Recognition of a staphylococcal helix-turn-helix protein by a minibinder

The target was a helix-turn-helix domain-containing protein from Staphylococcus.

Target sequence: MQDMQITMRAARVNAGLTQEKASKMLGINADTLSRYEKDNSRIPRNIIAEIPKVYFIDSDNIFFGKETEFFRNLSKENTEENIET

Starting binder: SEKLKPILMDLLAWVKDLEEEAKRKSREELAEEIDEFIEELARAITIYMIKRGEASKLTEADVEAVKEELRKMSLEELRRLVESIIERV

Backbone model:
Amino acid sequence: MQDMQITMRAARVNAGLTQEKASKMLGINADTLSRYEKDNSRIPRNIIAEIPKVYFIDSDNIFFGKETEFFRNLSKENTEENIET
Amino acid sequence: SEKLKPILMDLLAWVKDLEEEAKRKSREELAEEIDEFIEELARAITIYMIKRGEASKLTEADVEAVKEELRKMSLEELRRLVESIIERV
Repeated sequence: MQDMQITMRAARVNAGLTQEKASKMLGINADTLSRYEKDNSRIPRNIIAEIPKVYFIDSDNIFFGKETEFFRNLSKENTEENIET
Repeated sequence: SEKLKPILMDLLAWVKDLEEEAKRKSREELAEEIDEFIEELARAITIYMIKRGEASKLTEADVEAVKEELRKMSLEELRRLVESIIERV
């Protein structure tokens, strides 16, 4: 576990869950879960509270924001010279 | 660096989701999302090449060249490619 944060999508797949299975466990529609995985800034707090239990991950290790923003952080690092960890 | 592996994990999860959707949707229906996926995968591959000393910086020309190659691949081939890169990082 070297990573500080991963996306909700990655956390779900790492837990061995399809969107269909995870959405049933969370009590939401699969389409709703799909939207939250692209942008989890609007996810209800009661659903967020269930994520650690269902995905087996601490919420501190989940990136909150747009999935596209997650990708942009890597691009910024490599455009402005790499900075060692 | 430390961010490349988490991004590849997300891309692996994303292509697995695309493979699942392809069971119910046509390629035309998925084309926009597949193109978005290919854009992000191409950037990750270019950064991987930089870390291996095979490129010096992230340029749009390098990313576009990788995107052209990725567009020729099936979703299954793309998944296997992502898996292979993850094994090497």

The structures and binding effects described here are model predictions, and experiments might show otherwise.

The first candidate carried the binder substitutions I7V+E40K, and its predicted grip on the target loosened. I7 had rested against target F70, F71 and L74, while E40 formed a salt bridge with target R72. No reliable pose emerged. Reduced hydrophobic contact or repulsion from R72 could have been responsible, and the starting design remained the current lead.

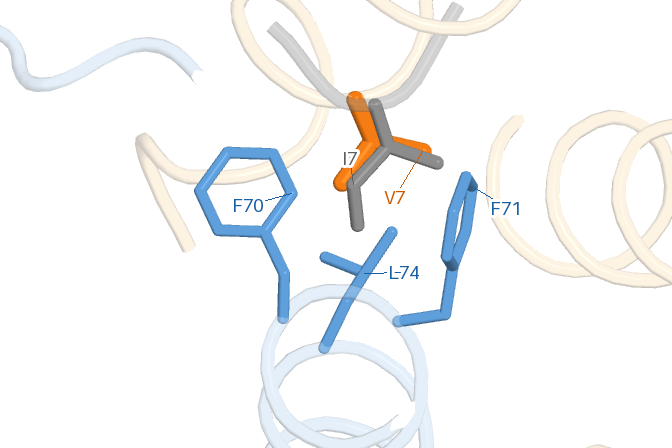
I7V beside target F70, F71 and L74, with the old side chain gray, the new one orange and target residues blue. Only one of the repeated predictions is pictured each time, with dashes for its possible hydrogen bonds; the text counts only contacts that most of the models share.

In the model, the D17Y candidate performed far worse than the current lead. D17, on the binder's first helix, had formed salt bridges with target R9 and R12. The new complex could not be placed with confidence, but a bulky, neutral ring presumably suited the two arginines poorly.

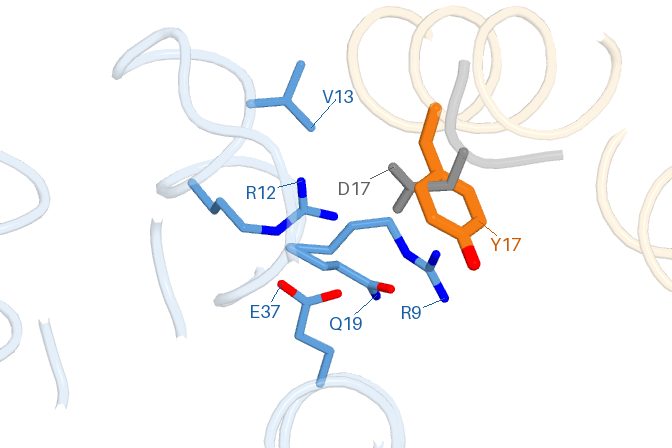
D17Y among target R9, R12, V13, Q19 and E37.

I7Q+E21Q pushed predicted binding upward and became the current lead. Q7 gave up target F70, kept F71 and L74, and added hydrogen bonds to S75 and N78, which isoleucine's side chain cannot make. Q21 only grazed target R9 and Q19, while the backbone of binder L4 gained a hydrogen bond to target N78. Neither substitution could be credited alone from this comparison.

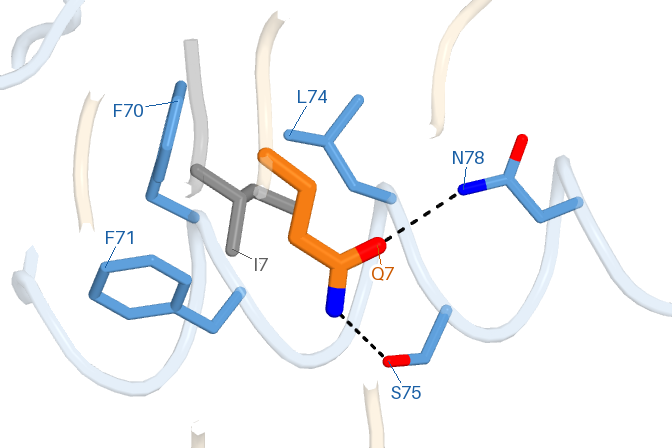
I7Q with target F70, F71, L74, S75 and N78.

With E33D, the computed grip tightened, and the substitution was carried forward. On the binder's second helix, the shorter acid kept its salt bridge with target R9 and added one with K38, despite lying near the target's acidic E67. It probably held its charge in a better position between the basic side chains.

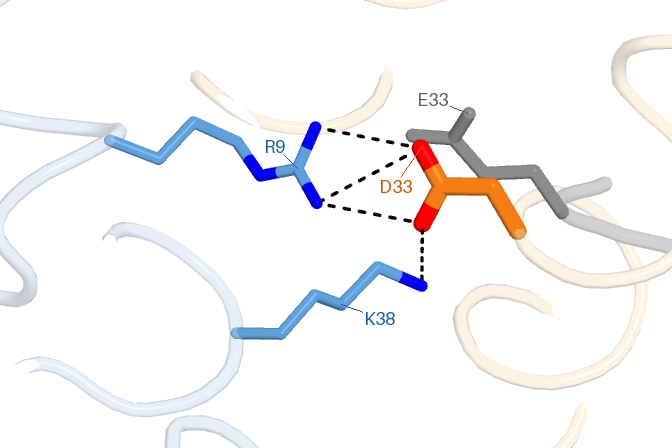
E33D with target R9 and K38.

The P6F candidate was predicted to perform worse than the current lead. Both side chains lay against target M4, so the ring found no new partner. Contacts were lost elsewhere, including a salt bridge from binder E36 to target K38, suggesting that the bulk disturbed the wider fit.

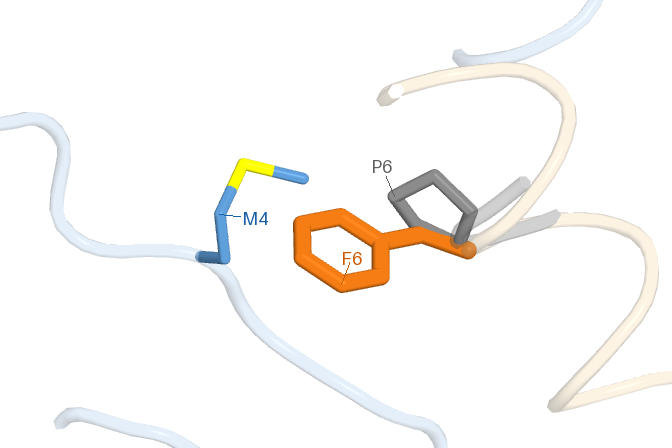
P6F beside target M4.

D17S drove modelled binding downward. Serine kept no lasting target contact, the bridges to target R9 and R12 vanished, and the binder sat differently. Together with the tyrosine result, this pointed to a need for negative charge here.

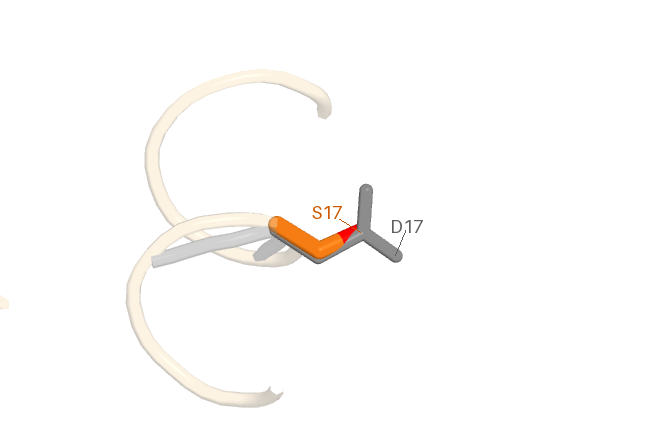
D17S, with the old binder laid onto the new pose.

The predicted grip of the L4S+E39G candidate loosened. Binder position 4 went from a backbone hydrogen bond with target N78 to a glancing contact, and position 39 lost its salt bridge with target R72. Glycine may also have destabilized the second helix, but the two substitutions' effects could not be separated.

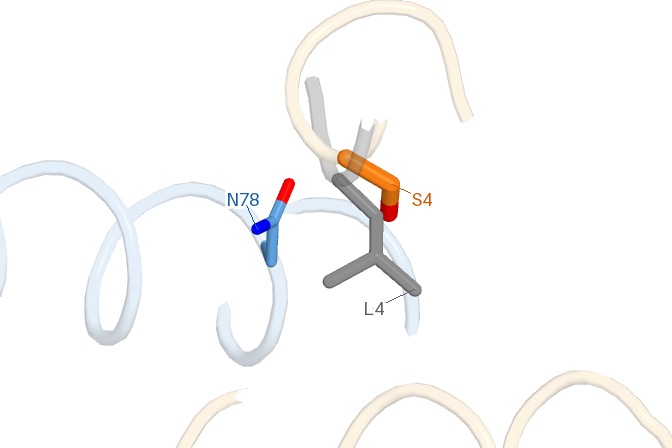
L4S beside target N78.

The D33P candidate performed far worse than the current lead in the predictions. The bridges to target R9 and K38 disappeared, and the pose changed. Proline lacks both the charge and a backbone amide hydrogen, so it probably disrupted the helix as well as the ion pairs.

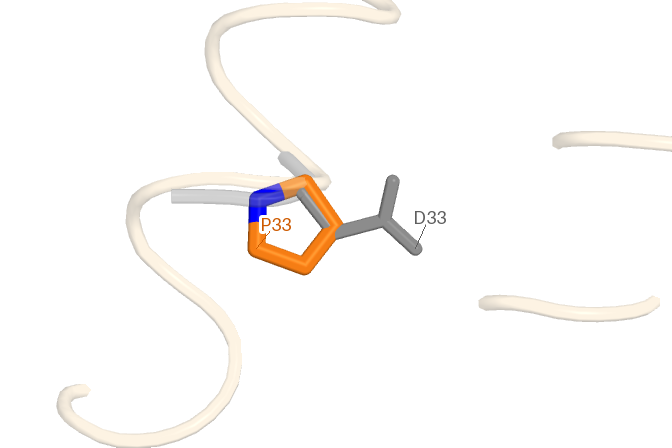
D33P, with the old binder laid onto the new pose.

Q7A+Q21E sent computed binding sharply downward. A7 still touched target F71 but lost L74 and the hydrogen bonds to S75 and N78, while E21 merely brushed target Q19. The visible losses centred on position 7, although either substitution could have contributed.

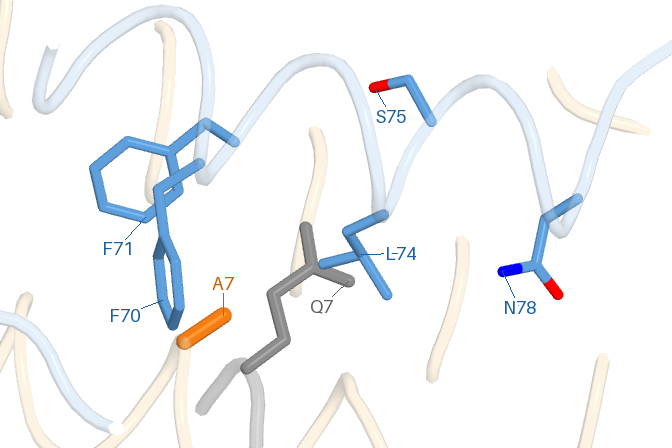
Q7A with target F70, F71, L74, S75 and N78.

With W14Q, the modelled grip loosened greatly. The tryptophan, on the first helix, had spanned target R9, E67 and F71, whereas glutamine reached only R9. The broad indole apparently covered a surface that a small amide could not.

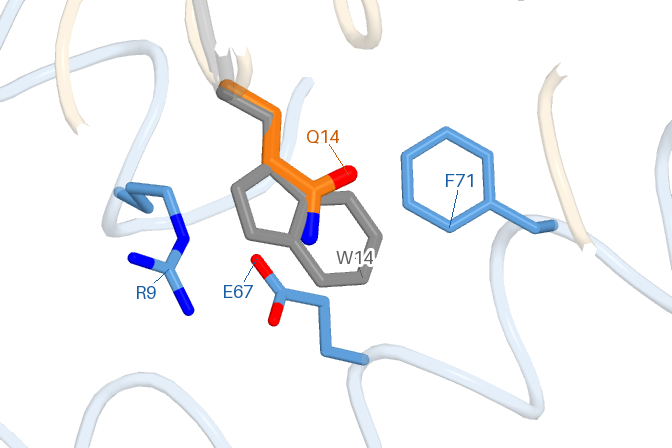
W14Q with target R9, E67 and F71.

The D10L candidate was predicted to outperform the current lead and replaced it. Aspartate had hydrogen-bonded to target T7 while lying against the hydrophobic I6, F70 and F71. Leucine surrendered those bonds but kept the nonpolar neighbours. Avoiding the cost of stripping water from a charge likely outweighed the lost bonds.

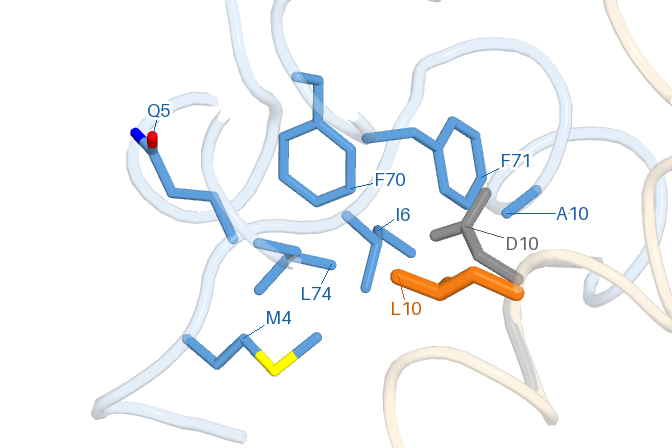
D10L among target residues including I6, F70, F71 and L74.

Q7A, made alone, pushed predicted binding steeply downward. Glutamine had leaned on target L74 and hydrogen-bonded to S75 and N78, whereas alanine scarcely reached F71 and L74. This isolated the importance of Q7, whose length and polar tip both seemed useful.

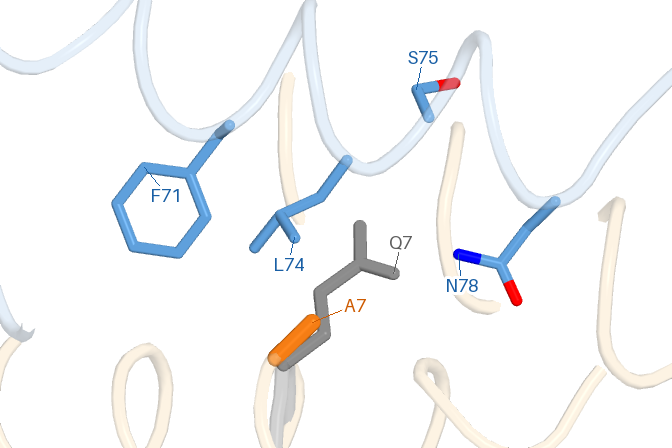
Q7A with target F71, L74, S75 and N78.

The computed grip of the Q21E candidate loosened greatly. Packing against target Q19 gave way to a hydrogen bond with S34, and binder D17 and E20 lost contact with target V13 and T18, respectively. This reversal supported a contribution from the earlier E21Q, perhaps because the neutral amide let this end of the helix seat better.

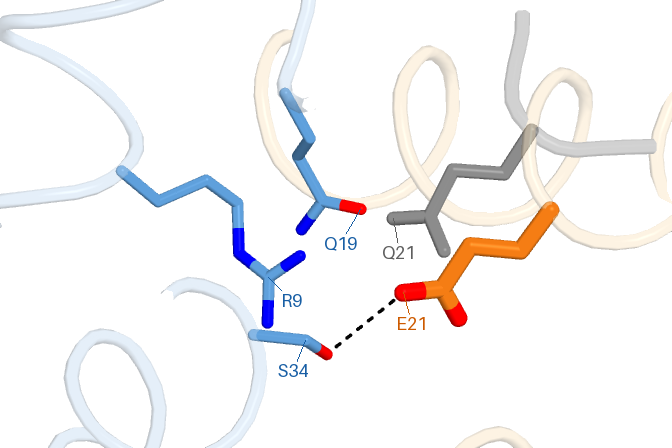
Q21E with target R9, Q19 and S34.

The R43W candidate performed on par with the current lead in the model and was not kept. Tryptophan preserved packing against target R72, removed the neighbouring positive charge and also reached target S75. The contacts did not explain why these apparent gains brought no benefit.

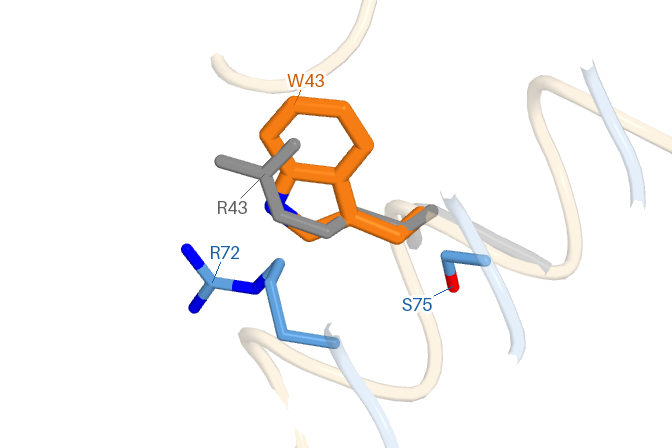
R43W beside target R72 and S75.

W14R drove predicted binding far downward. Arginine retained the contacts with target R9, E67 and F71 and even formed a salt bridge with E67, but it brought positive charge close to R9. As with glutamine, a flexible polar chain seemed a poor replacement for the aromatic face.

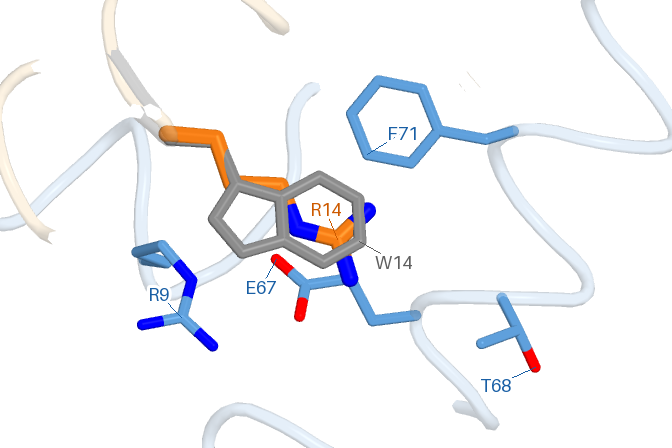
W14R with target R9, E67, T68 and F71.

With A13S+K51A, the modelled grip neither tightened nor loosened appreciably, and the current lead stood. Serine lay against target A10 and V13 as alanine had, and trimming binder K51 removed only a faint contact with target N82.

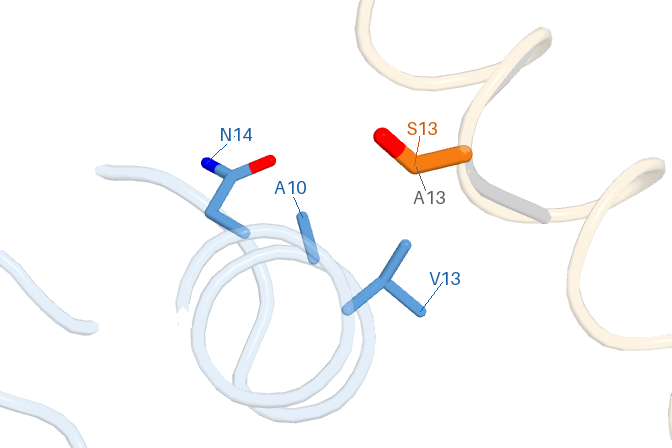
A13S with target A10, V13 and N14.

The K25L candidate was predicted to perform about as well as the current lead and was not adopted. The lysine, in a binder loop, had only skimmed target Q19 and S34, and leucine made no persistent contact, so little seemed to be at stake.

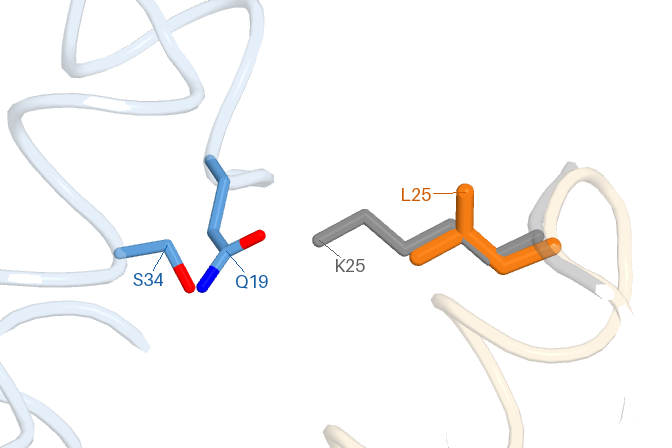
K25L near target Q19 and S34.

E20A moved computed binding essentially nowhere and was set aside. Alanine lost the glutamate's packing against target T18, suggesting that this contact contributed little.

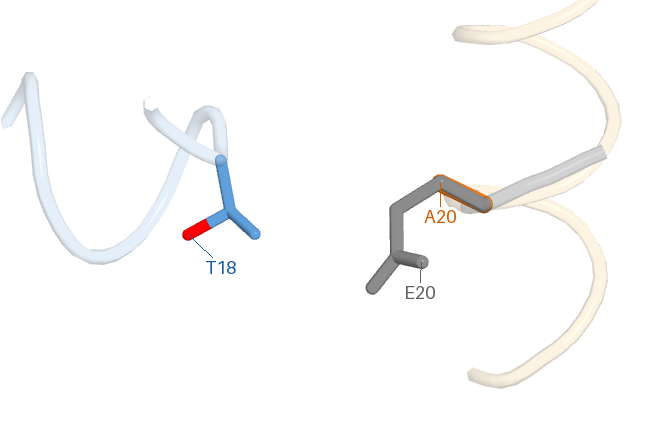
E20A beside target T18.

The predicted grip of the Q21L candidate loosened greatly. Leucine only brushed target Q19, D31 and S34. Although binder R24 gained a salt bridge with target D31, binder P6, L10 and A13 lost their respective contacts with target M4, I6 and A10. As with glutamate, replacing the amide appeared to alter the seating of the first helix.

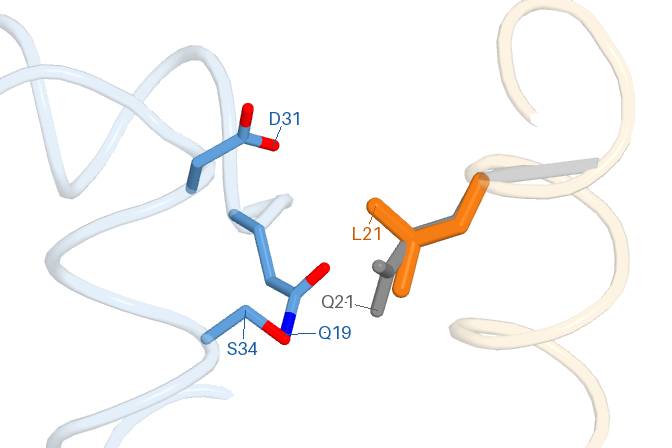
Q21L near target Q19, D31 and S34, with the old binder laid onto the new pose.

The best design overall carried I7Q+D10L+E21Q+E33D. It was predicted to bind far better than the starting design, with a confidently modelled interface.

Final binder: SEKLKPQLMLLLAWVKDLEEQAKRKSREELAEDIDEFIEELARAITIYMIKRGEASKLTEADVEAVKEELRKMSLEELRRLVESIIERV

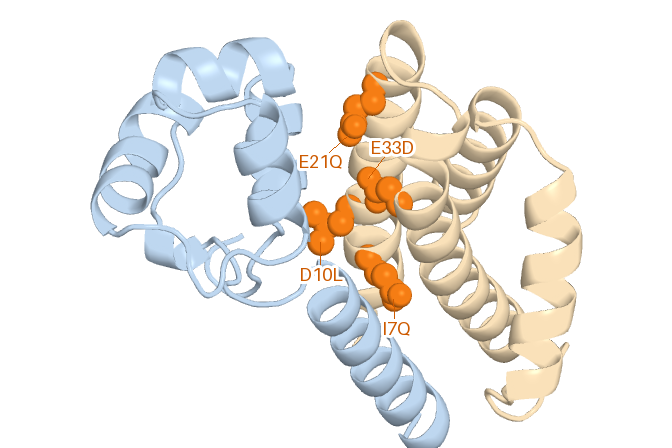
The final complex, with the target pale blue, the binder pale orange and the side chains changed from the start shown as orange spheres.

The predictions favored a binder that covered the target's hydrophobic surface around I6, F70 and F71 with leucine at position 10 and tryptophan at 14. They also favored glutamine at binder position 7, reaching target S75 and N78, and at 21, resting against target Q19. Short acids suited the target's basic patch, with binder D17 pairing with target R9 and R12, and binder D33 lying against target R9 and K38. Binder E39 and E40 paired with target R72, although neither was tested alone.

The models disfavored removing the acids at binder positions 17 and 33, shrinking 7, placing an acid at 10, putting glutamate or leucine at 21, replacing W14 with a flexible polar chain, or introducing phenylalanine at 6. The substitutions tried at 13, 20, 25, 43 and 51 made little predicted difference. A new hydrogen bond or salt bridge did not by itself ensure a gain, and the favored side chains were those that suited their whole neighbourhood on the target.